# A nanobody against the gamma subunit of sarcosine oxidase

An arginine, set on a strand near two glutamates and a phenylalanine, gives this site its mixture of charged and oily surface. It belongs to our target, the gamma subunit of sarcosine oxidase from Ruegeria, and our binder is a nanobody. Every structure and every effect on binding here comes from computation, not experiment.

The target: MFDLQKTPACGNTLPARFGDCRATEAEARHITSLAPRNGQRQALSDALREDFGFGLPERGAVHAANGGFVCPFGHAHYLMVSDRSVEQLASFAHMTDQSSAWVTVELVGTSATEILARLAPVDLNPGAFPVNSILQTEVARIHAILIRFGLMEFRIMAPRSMAKSLAREVTRAARNVESRRNVHA

The starting nanobody: QVQLAESGGGLVQAGGSLRLSCAASGRTDGIYAMGWFRQAPGKERDFVAGIRGGEGNTYYADSVKGRFTITRDNYKNTLYLQMDSLKPEDTAVYYCKGEVFSDGTGDDYDVWGQGTLVTVSS

Numbering runs sequentially along each chain, without an antibody scheme. That arginine is R155, and in the starting model it forms a salt bridge with the binder's E55. The binder's R52 pairs with target E106, while its Y32 and F101 rest against target V108. Each step mutates the incumbent, the best design so far.

## G to W at position 53, D to N at position 108

Do these mutations, in CDR2 and CDR3, help or harm? They harm predicted binding, and no reliable pose emerges.

The binder's G53 only grazes target E153, and its D108 forms a salt bridge with target R17. Tryptophan may not fit, and asparagine removes the charge, but we cannot separate the two effects.

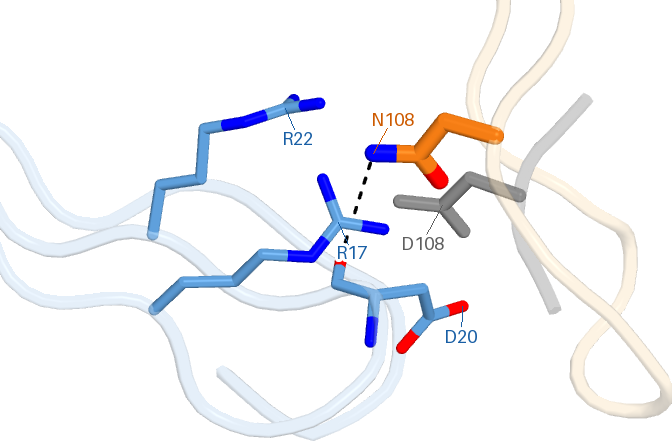
D to N at position 108 near target R17, D20 and R22, with the old side chain gray, the new one orange and target residues blue. In every panel, a dashed line is a polar contact in that particular model; some don't hold up in repeat predictions, and the text doesn't count them.

## G to Y at position 54

Will tyrosine in CDR2 let the binder engage more strongly? No, less strongly, by prediction.

The backbone of the binder's G54 hydrogen-bonds to target E153. With tyrosine the model finds no trustworthy placement, perhaps because the ring is too bulky for so close an approach.

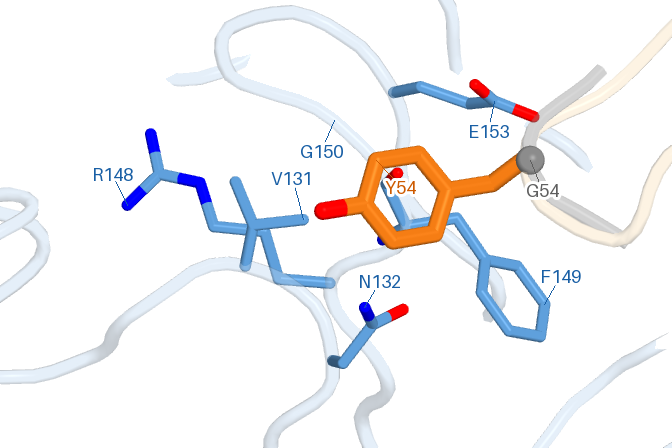
G to Y at position 54, laid onto the earlier design's pose, near target N132, F149 and E153.

## S to Q at position 102

How does this CDR3 mutation affect computed binding? It hardly does.

Serine and glutamine alike just brush target D20 and T110, so the longer polar side chain apparently finds nothing more to hold. The starting design remains the incumbent.

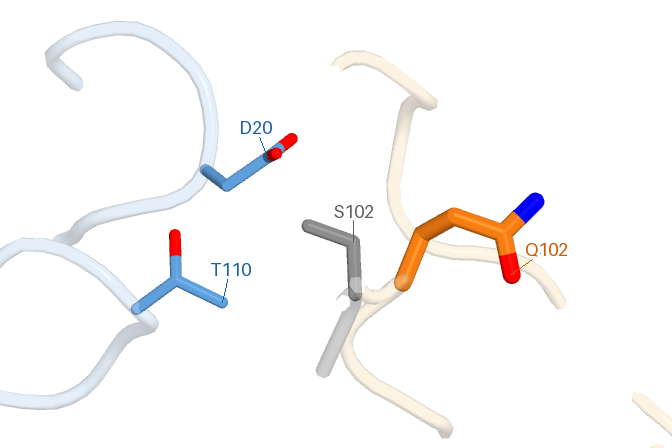
S to Q at position 102, beside target D20 and T110.

## F to I at position 101

What is the effect of isoleucine at this CDR3 position? Favourable: predicted binding improves, and we carry I101 forward.

Both side chains lie against target V108, G109 and M152, while the binder's E55 stops leaning on target G67. A compact, branched side chain may suit this hydrophobic patch better than a flat ring, though the contacts do not explain the gain.

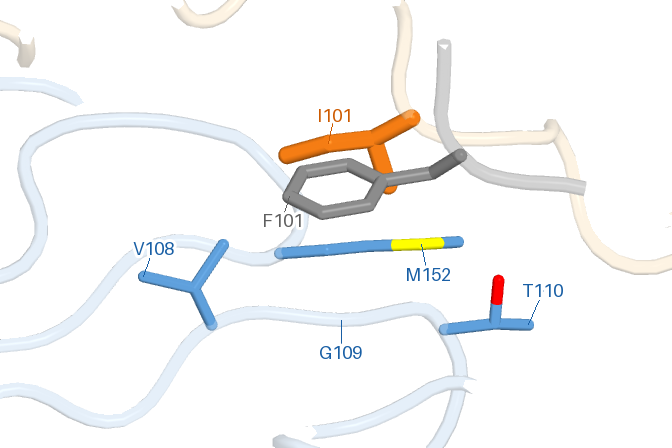
F to I at position 101, with target V108, G109, T110 and M152.

## I to F at position 51, S to A at position 102

Does this CDR2 and CDR3 pair damage binding? In the model it does, severely, leaving no dependable pose.

The binder's I51 has no lasting contact with the target, and its S102 only skims target T110 and M152. A ring at 51 might disturb the nanobody's own packing beneath CDR2, but neither mutation is tested alone.

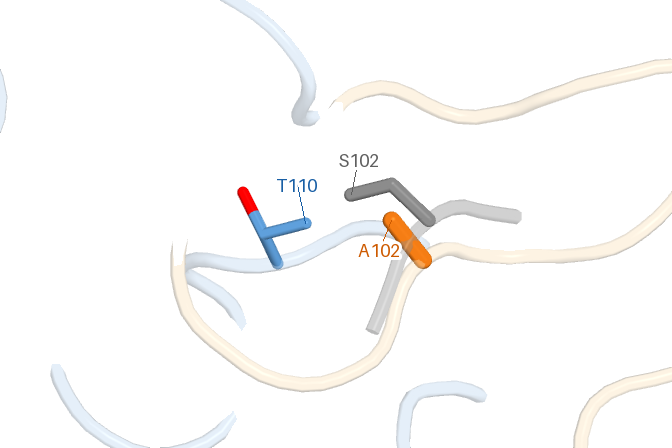
S to A at position 102, near target T110.

## N to W at position 57

What is predicted for tryptophan at this CDR2 position? Improvement, and a large one. W57 joins the incumbent.

Asparagine rests only against target R29. Tryptophan keeps that contact and spreads across target G67, G68, V81, S82 and D83. Glycines leave backbone exposed for a broad ring to lie on, and arginine is a good partner for an aromatic face, which together may explain the gain. Elsewhere, the binder's Y59 gains a hydrogen bond to target E27, and its E99 a salt bridge with target R22.

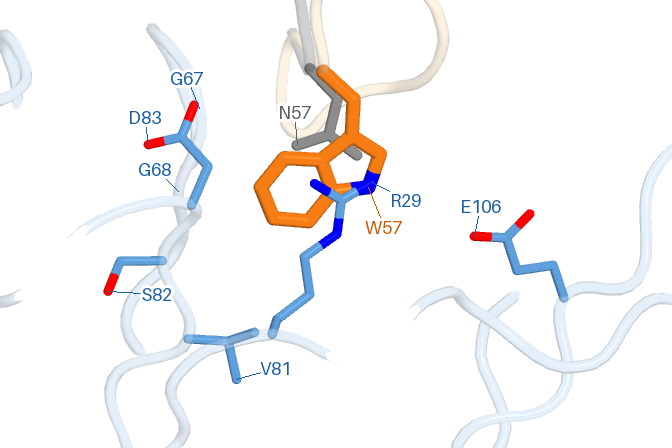
N to W at position 57, with target R29, G67, G68, V81, S82 and D83.

## W to Q at position 57

Does glutamine here help or harm? It harms predicted binding greatly.

Of tryptophan's partners, glutamine keeps only target R29. The pose shifts, and the binder's E55 loses its backbone hydrogen bonds to target G67 and G68. A new salt bridge from E55 to R29 evidently cannot make up for this.

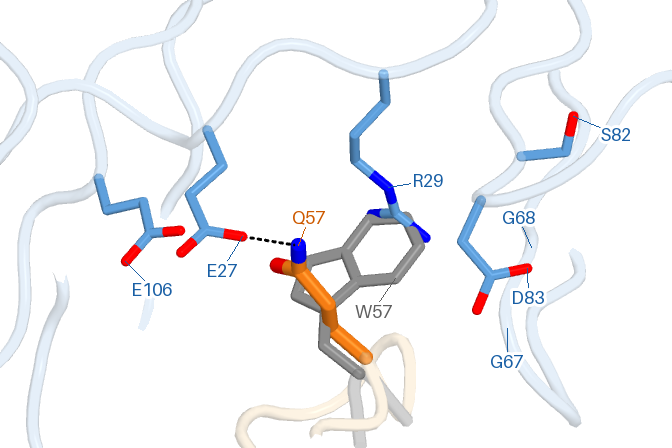
W to Q at position 57, with target R29, G67, G68, S82 and D83.

## Y to F at position 32

Will phenylalanine in CDR1 give a stronger hold? No, the computed hold is about the same, and we keep Y32.

Either ring sits against target V108 and E153, suggesting that the hydroxyl is dispensable. The binder's E99 loses its salt bridge with target R22, at little net cost.

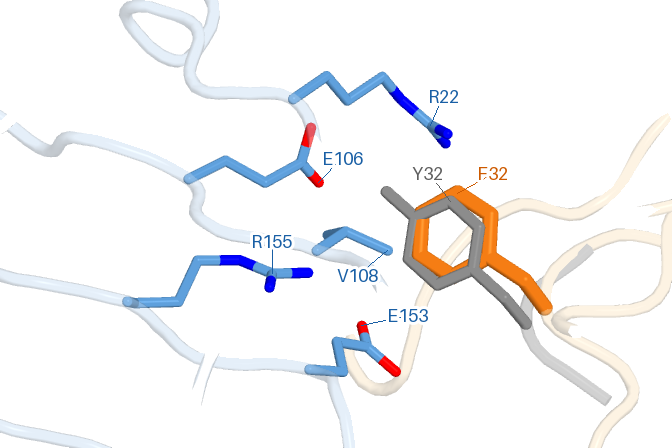
Y to F at position 32, with target R22, E106, V108 and E153.

## W to Y at position 57

How does a smaller aromatic affect predicted binding? Negatively.

Tyrosine reaches target R29 and G67 but gives up G68, V81, S82 and D83. The binder also loses hydrogen bonds from E55 to target G68 and from Y59 to target E27. A single ring seems too small to cover this surface.

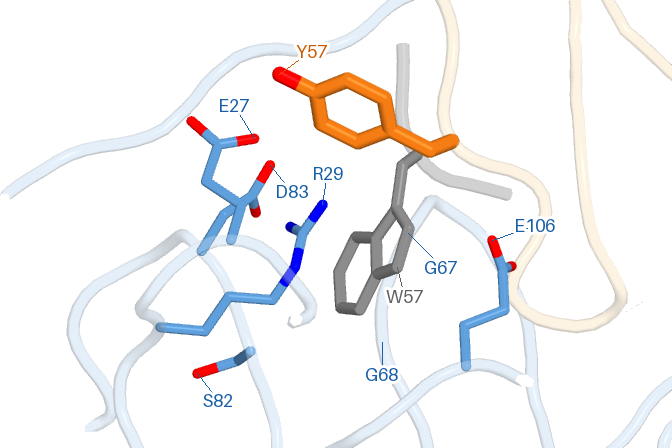
W to Y at position 57, with target E27, R29, G67, G68, S82 and D83.

## D to F at position 29, W to R at position 57

What effect does this CDR1 and CDR2 pair have? A very unfavourable one in the model, which cannot settle on a pose.

The binder's D29 makes no steady contact. Arginine at 57 removes the broad ring and would bring positive charge near target R29. That is a plausible cause, although F29 may contribute.

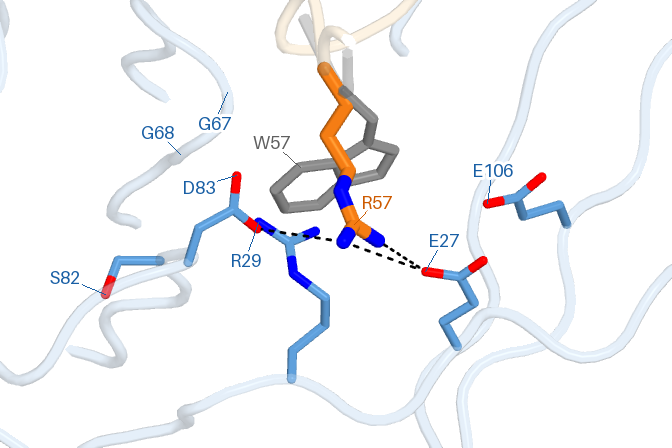
W to R at position 57, near target R29, G67, G68 and D83.

## G to F at position 54

Does phenylalanine here damage binding? It does; predicted binding suffers.

The backbone hydrogen bond to target E153 survives, and the ring adds contact with target A64, N132 and F149. However, hydrogen bonds from binder G56 to target G67 and from binder Y59 to target E27 disappear. Fitting the ring in may cost more than its contacts repay.

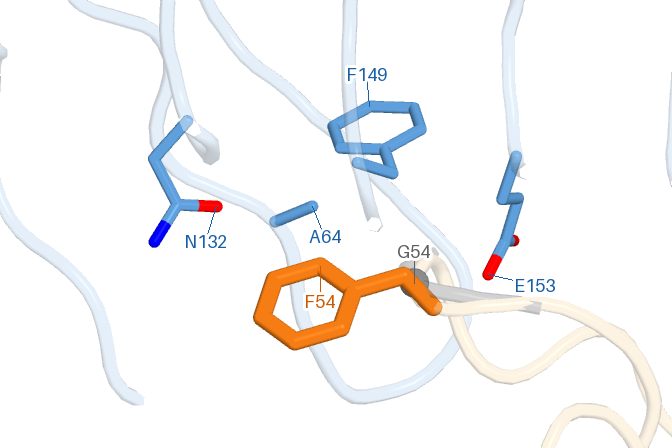
G to F at position 54, with target A64, N132, F149 and E153.

## W to A at position 57

What verdict describes the prediction for alanine? Decline, and a steep one.

Where tryptophan covers a broad surface, the methyl group scarcely reaches target R29 and G67. The binder's E55 loses its backbone bond to target G68 and its contact with target F69, so the large ring probably helps seat the neighbouring loop too.

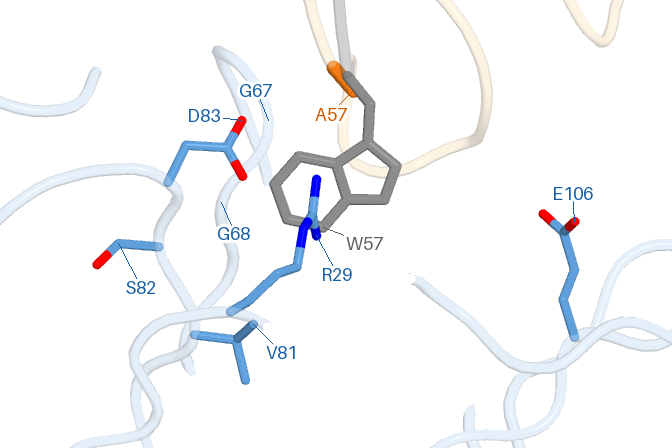
W to A at position 57, with target R29, G67, G68, V81, S82 and D83.

## G to A at position 54, D to Q at position 103

Do these CDR2 and CDR3 mutations help or harm? They help predicted binding, and both enter the incumbent.

The binder's A54 keeps the backbone bond to target E153 and adds a methyl against target F149. Its D103 only grazes target L151 and M152, whereas neutral Q103 settles against L151. Both changes look suited to hydrophobic neighbours, but neither can claim the credit alone.

The G56 and Y59 hydrogen bonds lost with F54 are lost here as well, so their loss alone is unlikely to explain that earlier decline.

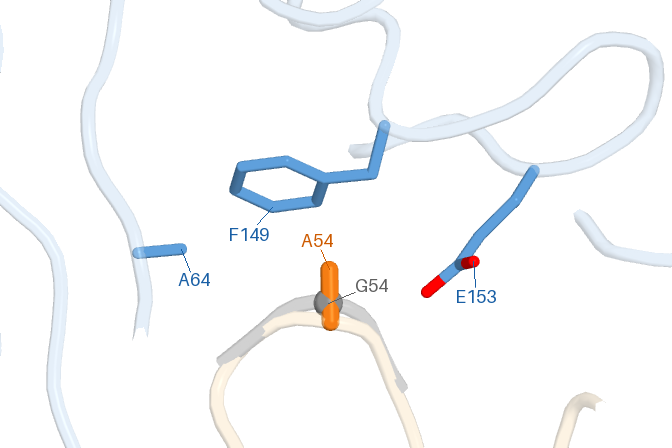
G to A at position 54, with target A64, F149 and E153.

## E to D at position 55

Will a shorter acid in CDR2 engage more strongly? No, far less strongly by prediction, with no credible pose.

The binder's E55 bonds through its backbone to target N66, G67 and G68, lies along F69 and F149, and forms the salt bridge with R155. Aspartate has the same charge but one methylene fewer. It may fall short of R155 while still facing repulsion from target E106 and E153.

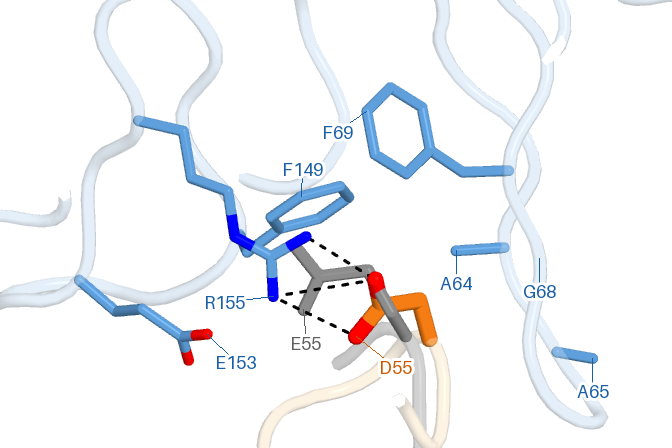
E to D at position 55, near target G68, F69, F149, E153 and R155.

## A to F at position 54

How is computed binding affected by enlarging this alanine? Very negatively.

Phenylalanine keeps alanine's contacts with target F149 and E153 and adds A64 and N132. Yet the binder's E55 loses its backbone bond to target G68, its D107 leaves target D20, and its D108 loses a hydrogen bond to target T110. Again, bulk here appears to unsettle the wider interface.

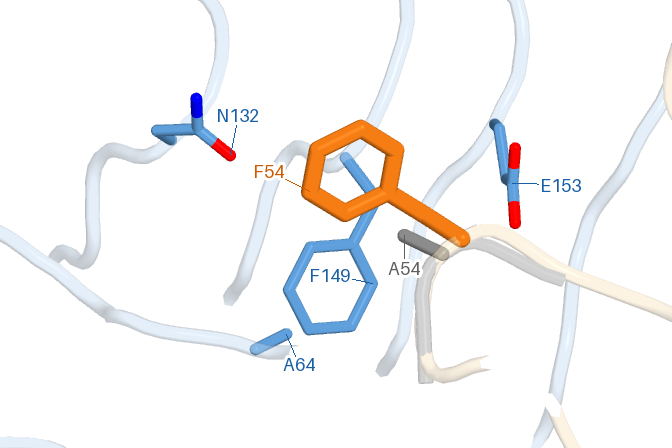
A to F at position 54, with target A64, N132, F149 and E153.

## What this target wants

The best design carries A54, W57, I101 and Q103. It has a confidently modelled interface and is predicted to bind far better than the start.

Its sequence: QVQLAESGGGLVQAGGSLRLSCAASGRTDGIYAMGWFRQAPGKERDFVAGIRGAEGWTYYADSVKGRFTITRDNYKNTLYLQMDSLKPEDTAVYYCKGEVISQGTGDDYDVWGQGTLVTVSS

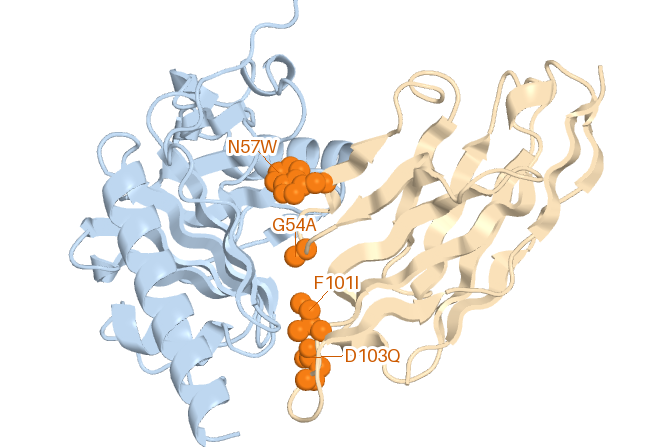
The whole final complex, with the target pale blue, the binder pale orange and the side chains that differ from the start as orange spheres.

The predictions favour an interface carried by CDR2. They want tryptophan at binder position 57, spanning the target surface from R29 to D83, and glutamate at 55, long enough to reach target R155. Position 54 should stay small, with its backbone bonded to target E153. The binder's R52 pairs with target E106, though no step tests it.

Around target V108, they favour isoleucine over phenylalanine at binder position 101 and accept tyrosine or phenylalanine at 32. Glutamine at 103, beside target L151, is supported only together with A54.

They argue against aromatic rings at 54, a shortened acid at 55 and smaller side chains at 57, even when such a change adds a contact or preserves a charge.